Scientist: How does a nanobody grip a mostly looped surface that mixes charged side chains, aromatic rings and exposed backbone? That is the problem posed by this site on the HK97 gp10 family phage protein from Foxunavirus.

Target: MELKQATPEELDKISMRQIAIDAFHMVVAERQRQIETGRTPQRDALYHMGELGRAAASYAAPKGFRRVGPDNVTPLIWPWGPGTFKSEPQTVDGRLGELAKAGALVLAEMERLLLTKS

Starting nanobody: QVQLQESGGGLVQAGGSLRLSCAASGNTIKYPNAGWYRQAPGKEREFVASIIWNGVTEYADSVKGRFTISRDNAKNTVYLQMNSLKPEDTAVYYCAVHDASDPDAPTIELYWGQGTQVTVSS

Here is the predicted structure of the unmutated complex.
Amino acid sequence: MELKQATPEELDKISMRQIAIDAFHMVVAERQRQIETGRTPQRDALYHMGELGRAAASYAAPKGFRRVGPDNVTPLIWPWGPGTFKSEPQTVDGRLGELAKAGALVLAEMERLLLTKS
Amino acid sequence: QVQLQESGGGLVQAGGSLRLSCAASGNTIKYPNAGWYRQAPGKEREFVASIIWNGVTEYADSVKGRFTISRDNAKNTVYLQMNSLKPEDTAVYYCAVHDASDPDAPTIELYWGQGTQVTVSS
Repeated sequence: MELKQATPEELDKISMRQIAIDAFHMVVAERQRQIETGRTPQRDALYHMGELGRAAASYAAPKGFRRVGPDNVTPLIWPWGPGTFKSEPQTVDGRLGELAKAGALVLAEMERLLLTKS
Repeated sequence: QVQLQESGGGLVQAGGSLRLSCAASGNTIKYPNAGWYRQAPGKEREFVASIIWNGVTEYADSVKGRFTISRDNAKNTVYLQMNSLKPEDTAVYYCAVHDASDPDAPTIELYWGQGTQVTVSS
């Protein structure tokens, strides 16, 4: 069986799929970092005030849409104390870092919920 | 180490009011996230209301407009004002407080009170 040469359109689809894979890897790498620093599903099982979802929403929202407290940085829905929200510059790289955290926090909440079903 | 002491429960007629208090003693929690939960006989413990360290509140749908959570930081005390009480509000009410200082702490310091009985008669 002879392999046909990829068309320009087929090469474009391969490039778009690699972008999607890279985005997933950024979220997974951040989730792994969280677990390595002690943010495990077993620890998180004690949360019951929507902390992980609130934190995910805080990072997912772009800076201009965040309602912030007196320090002009920490979103009002952020569940932890001052200085714990890690705002980034609103550049492509900064937003990717914030969005990786948002995705990882969604994963953490899903893991917490799945653990409570067992 | 933190100790929580609830008070203010009792017997009240439907339509009446009660104010629950949850006083914290021992170590000071710098960023306390507090909540009230209740458990009726034969039922699961359910969320009633919460107030996080910066004052943002949340309520269960069943109590919205009737209950108000508040905090007095000078007294290290969280309150639940319960108005327009119904027989369905009958339960043991528990206070819980979580130290929200560090999202990276290896353990979550969550403290529970012993509970206070609220009985609403028809």

Colleague: Every structure and binding outcome here is a prediction from a model of the complex, not a measurement. Numbering is sequential along each chain, without an antibody scheme.

Scientist: Take E58D+P103Y+P106R. Binder Pro103 rests against target Trp80 and Thr84, its backbone hydrogen-bonding to Arg39 and Arg43. Binder Glu58 and Pro106 only graze target Arg54 and Arg43, respectively.

Colleague: Predicted affinity is far lower, and no reliable pose emerges. Removing two prolines may loosen CDR3, though no single substitution can be blamed.

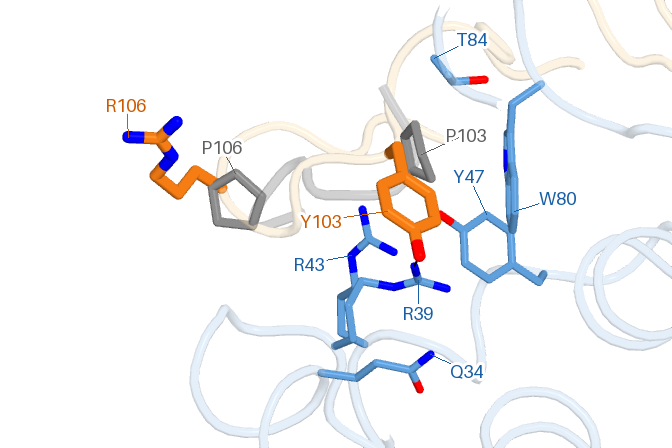
P103Y and P106R near target Arg39, Arg43 and Trp80, with old side chains gray, new ones orange and target residues blue. Dashes in these pictures mark polar contacts in a single prediction; the discussion ignores those that don't recur across predictions.

Scientist: What about I52F+T107V? In CDR2, Ile52 skims target Arg54, Leu76 and Trp78; in CDR3, Thr107 brushes target Arg43.

Colleague: Predicted affinity increases, making this the parent, the design we build on. Phe52 lies against target Met49, Glu51, Arg54 and Pro79, while Val107 makes no lasting contact and binder Pro103 loses its bond to Arg39. The ring probably fills space isoleucine leaves empty, although the substitutions aren't separated.

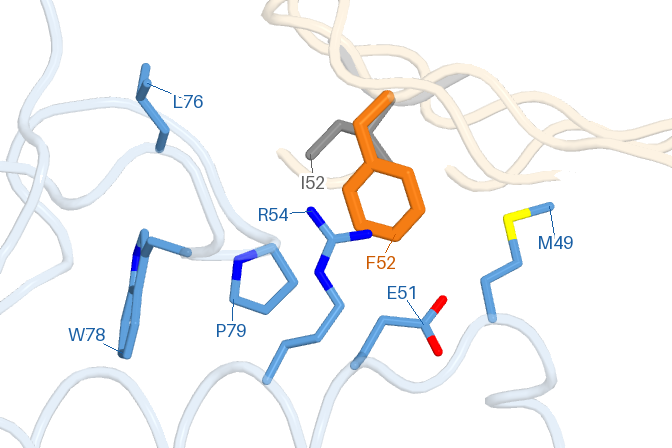
I52F among target Met49, Glu51, Arg54 and Pro79.

Scientist: And H98K+A105T+L110E in CDR3? His98 meets target Tyr47, Ala105's backbone bonds to target Arg43, and Leu110 touches target Leu46 and His48.

Colleague: A predicted gain, and all three carry forward. Lys98 keeps Tyr47, adding a salt bridge to target Glu51 and hydrogen bonds to His48 and the Leu46 backbone. Glu110 adds a hydrogen bond to His48, and Thr105 retains the backbone bond. Supplying polar partners plausibly helps, but credit belongs to the set.

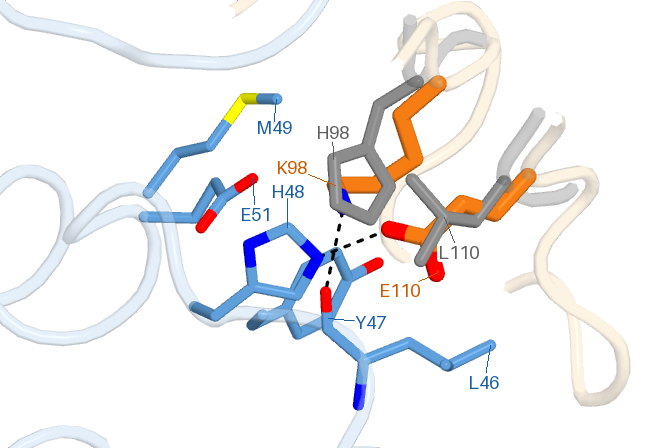
H98K and L110E beside target Leu46, Tyr47, His48 and Glu51.

Scientist: What does A34S do in CDR1, where alanine just reaches target Met49?

Colleague: Predicted affinity is essentially unchanged, so the parent stays. Serine's contact is equally faint, and its hydroxyl apparently finds no target partner.

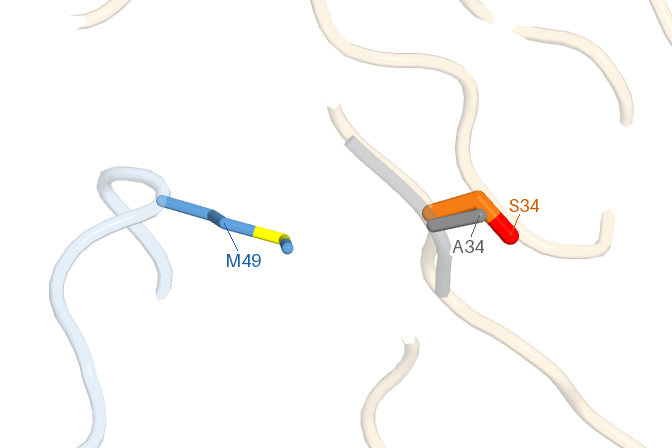
A34S near target Met49.

Scientist: Consider F52P+E58K+I108S. Phe52 covers the target's Met49 and Pro79 patch, Glu58 grazes target Arg54, and Ile108 nestles against target Arg43, Leu46 and Tyr47.

Colleague: Predicted affinity decreases sharply, without a dependable pose. Shrinking two hydrophobic side chains and placing lysine near arginine could each contribute.

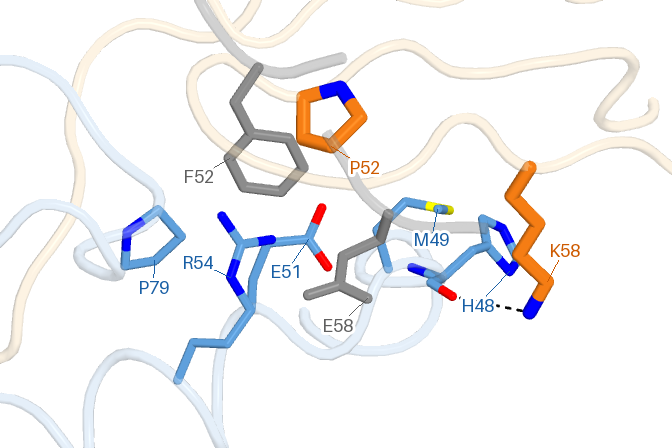
F52P and E58K near target Met49, Glu51, Arg54 and Pro79.

Scientist: How about F52S+A100L? Besides that same ring, this replaces CDR3's Ala100, which touches target Trp80 and bonds backbone to backbone with Gly81.

Colleague: Predicted affinity is lower. Ser52 manages only a trace of contact with target Arg54, while Leu100 keeps alanine's contacts and reaches target Glu51 and Pro79. The hydrogen bond to Pro79's backbone passes from binder Asn33 to Trp53. Losing the ring, crowding by leucine, or both may be responsible.

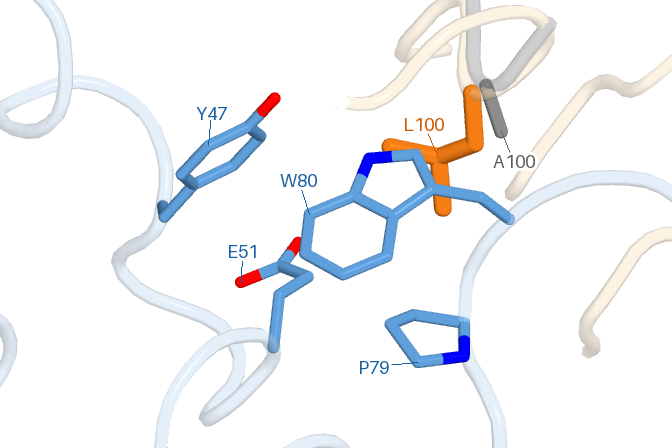
A100L beside target Glu51, Pro79 and Trp80.

Scientist: Then K98R? Lys98 engages target Leu46, Tyr47, His48 and Glu51.

Colleague: That brings a predicted loss. Arginine makes the same contacts, salt bridge included, so they don't explain it. Its broader tip may simply fit less comfortably.

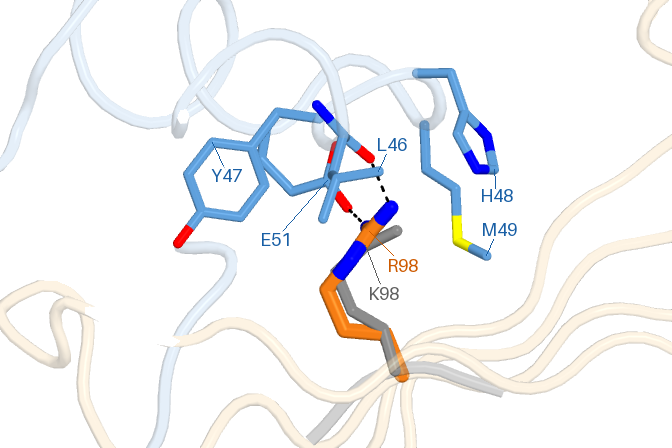
K98R among target Leu46, Tyr47, His48 and Glu51.

Scientist: G35K changes a CDR1 glycine that scarcely meets target Met49. What happens?

Colleague: Predicted affinity decreases. Lys35 presses against target His48 and Met49, but binder Glu110 and Trp112 lose their packing against His48. The long side chain seems to displace its neighbors.

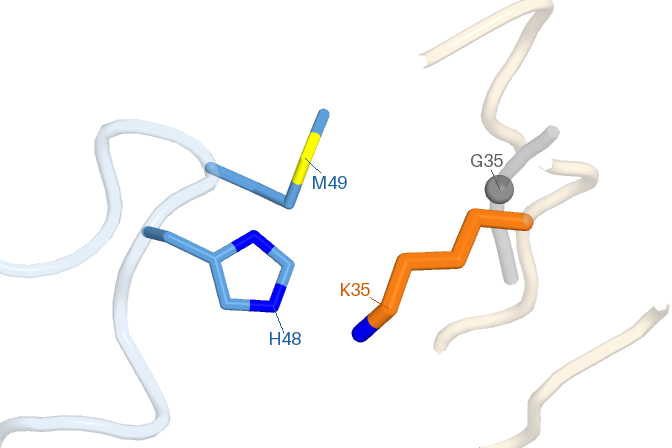
G35K beside target His48 and Met49.

Scientist: And P106F, where CDR3's proline skirts target Gly38 and Arg43?

Colleague: Predicted affinity is lower. Phenylalanine remains just as peripheral, so the loop may surrender proline's rigidity for nothing.

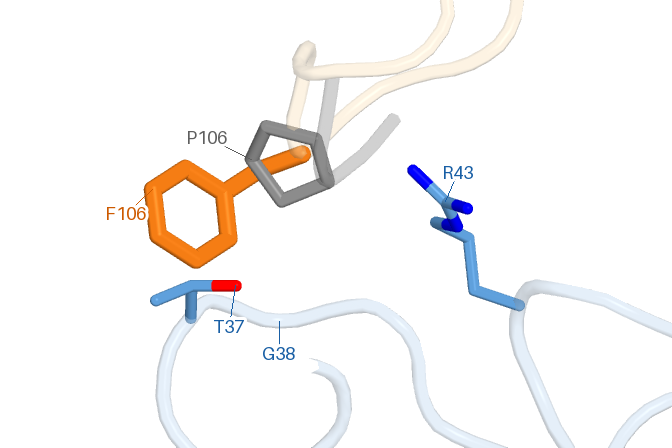
P106F near target Thr37, Gly38 and Arg43.

Scientist: What of Y31Q+T105E? CDR1's Tyr31 lies over target Gly81 and Pro82, and Thr105's backbone bonds to target Arg43.

Colleague: The pair gives a predicted loss. Glu105 keeps the backbone bond without gaining a salt bridge, and Gln31 hardly reaches Gly81 or Pro82. Aromatic rings stack well against proline, so losing tyrosine is a plausible, unisolated cause.

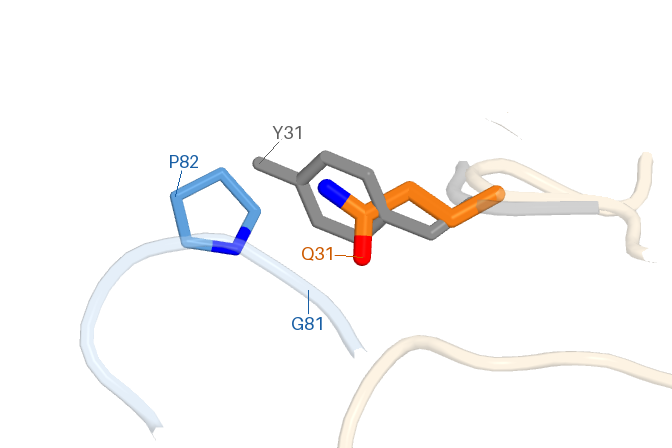
Y31Q beside target Gly81 and Pro82.

Scientist: Take A34T+F52W+A100V. Ala34 brushes target Met49, Phe52 covers the patch around it, and Ala100 meets target Trp80 and Gly81.

Colleague: A large predicted loss, with no trustworthy pose. All three side chains grow, so crowding is possible, but this variant can't locate it.

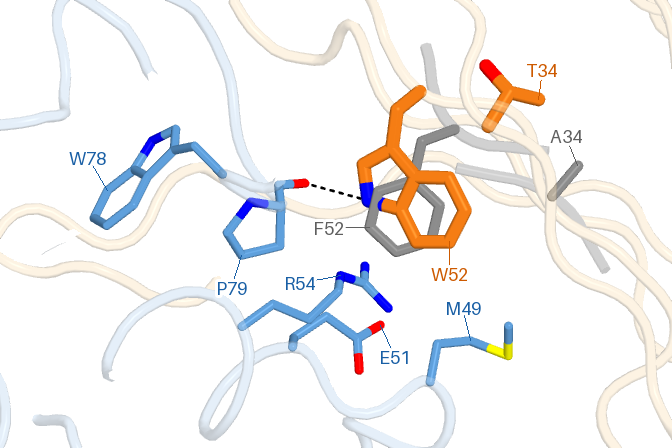
F52W and A34T near target Met49, Glu51, Arg54 and Pro79.

Scientist: And A34S+A100S+T105R? These binder positions face target Met49, Trp80 with Gly81, and Arg43, respectively.

Colleague: Predicted affinity is much lower, and the binding mode is uncertain. A34S alone is neutral, so suspicion falls on a hydroxyl beside target Trp80 or added positive charge near the target's arginines.

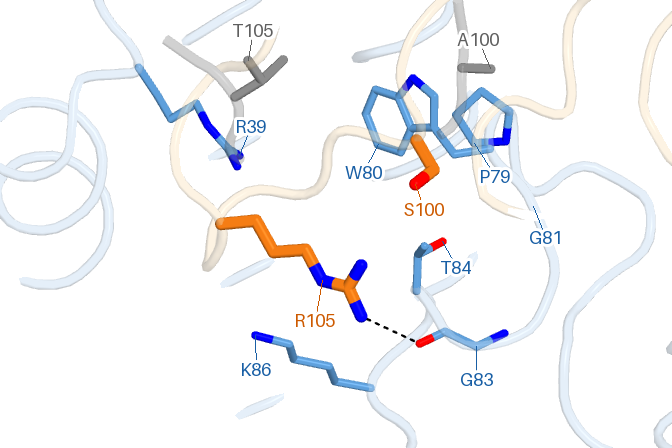
A100S and T105R near target Arg39, Trp80 and Gly81.

Scientist: How does E58Y+T105Y fare? Glu58 is at the edge of target Arg54, and Thr105 holds Arg43 through its backbone.

Colleague: Predicted affinity decreases steeply. Without a credible pose, I can only suggest that a ring is hard to accommodate or the acid is missed.

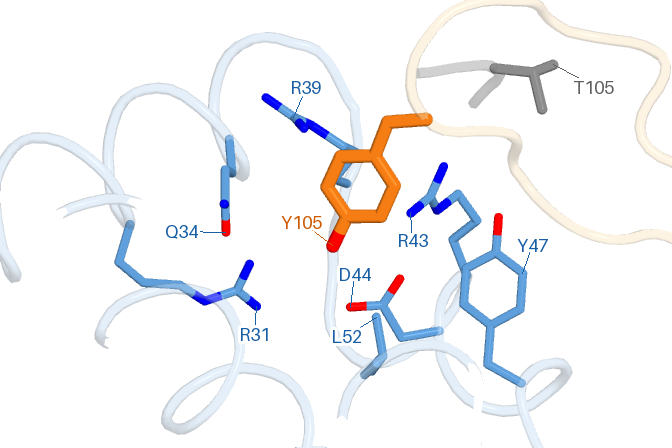
T105Y, laid onto the parent's pose, near target Arg39, Arg43 and Tyr47.

Scientist: What about F52W alone? Phenylalanine contacts target Met49, Glu51, Arg54 and Pro79.

Colleague: Predicted affinity is higher, and this becomes the parent. Trp52 meets the same residues. Binder Trp53 gains contact with target Thr74 and a hydrogen bond to the Trp78 backbone, and binder Glu58 forms a salt bridge with Arg54. Target His48 loses its hydrogen bond to binder Tyr37 and its contact with Trp112. The larger ring appears to seat CDR2 better, which points to A34T or A100V in the earlier triple variant.

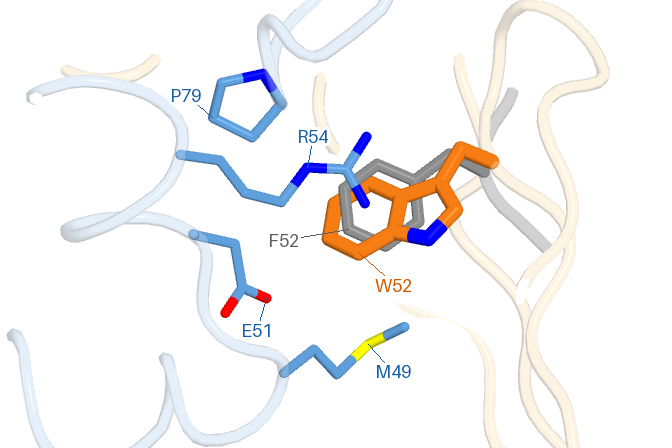
F52W against target Met49, Glu51, Arg54 and Pro79.

Scientist: Consider W53M+A100T+P103L. Trp53 spans target Thr74 and Trp80 through Pro82, bonding to the Trp78 and Trp80 backbones. Ala100 and Pro103 also touch target Trp80.

Colleague: There is a large predicted loss and no settled pose. Methionine lacks tryptophan's flat ring and hydrogen-bond donor, but all three substitutions could disturb the grip around Trp80.

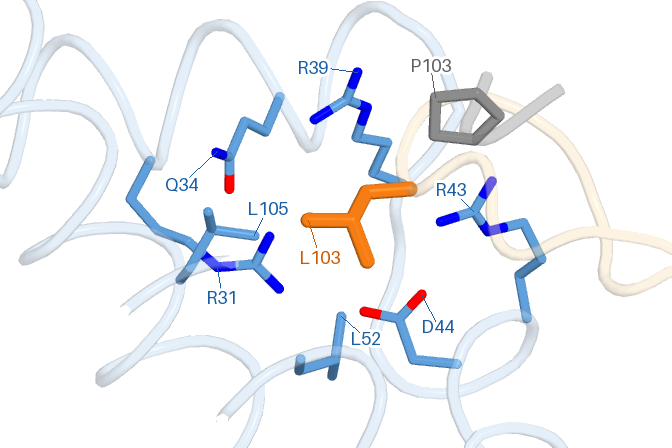
P103L, laid onto the parent's pose, near target Gln34, Arg39 and Arg43.

Scientist: And N54H+D104N+E110S? Asn54 bonds to target Leu76's backbone, Asp104 pairs with target Arg39, and Glu110 touches target Leu46 and hydrogen-bonds to His48.

Colleague: Predicted affinity is far lower. His54 preserves its bond, but Asn104 forfeits the salt bridge and Ser110 keeps only Leu46. Binder Trp53 loses its recent gains, while Tyr37 and Trp112 recover their His48 interactions. Removing the two acids is a likely cause, though neither is isolated.

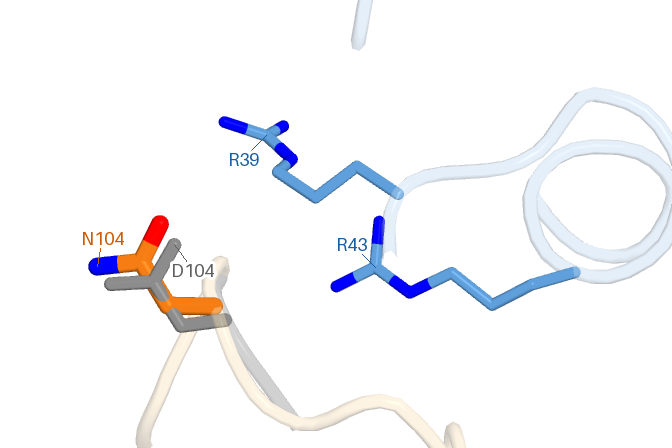
D104N near target Arg39 and Arg43.

Scientist: What does A100V do alone? Alanine sits against target Trp80, backbone bonded to Gly81.

Colleague: Predicted affinity decreases greatly. Valine keeps both contacts and adds target Pro79, yet binder Trp53 loses Thr74 and its Trp78 bond. The branched side chain may wedge the surfaces apart.

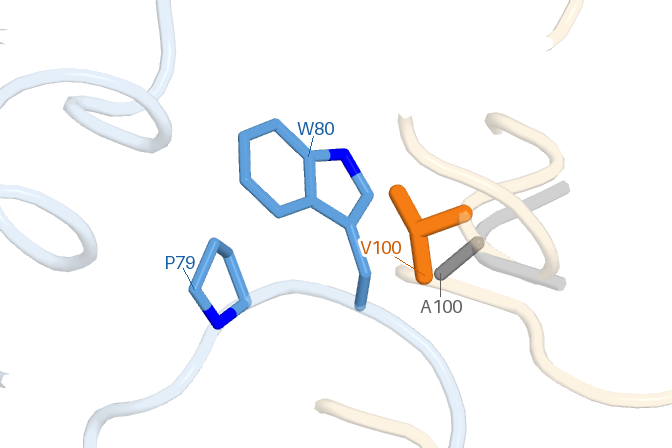
A100V against target Pro79 and Trp80.

Scientist: Which design comes out best?

Colleague: The one carrying I52W+H98K+A105T+T107V+L110E. Its predicted affinity is far higher than the starting nanobody's, with moderate confidence in the modeled interface.

Final nanobody: QVQLQESGGGLVQAGGSLRLSCAASGNTIKYPNAGWYRQAPGKEREFVASIWWNGVTEYADSVKGRFTISRDNAKNTVYLQMNSLKPEDTAVYYCAVKDASDPDTPVIEEYWGQGTQVTVSS

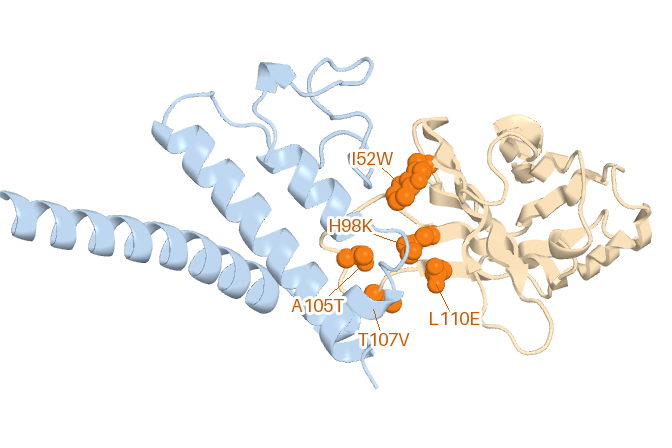
The final complex, with the target pale blue, the binder pale orange and side chains differing from the start as orange spheres.

Scientist: So what does this target want?

Colleague: The predictions favor a large aromatic at binder position 52, tryptophan best among those tried, over target Met49 and Pro79. They favor lysine over arginine at 98, facing target Glu51, and alanine at 100, against target Trp80; every variant replacing that alanine shows a predicted loss.

Evidence from combined substitutions also supports keeping binder Tyr31, Trp53 and Pro103 around the target's Trp80 loop, and hydrophobic Ile108 against target Leu46 and Tyr47. The same goes for the acids: binder Glu58, Asp104 and Glu110, facing target Arg54, Arg39 and His48, respectively.

The predictions discourage bulk at binder positions 35 and 100, and trading Pro106 for a ring that finds nothing to cover. An added contact seems to help only when it leaves the neighboring ones well seated.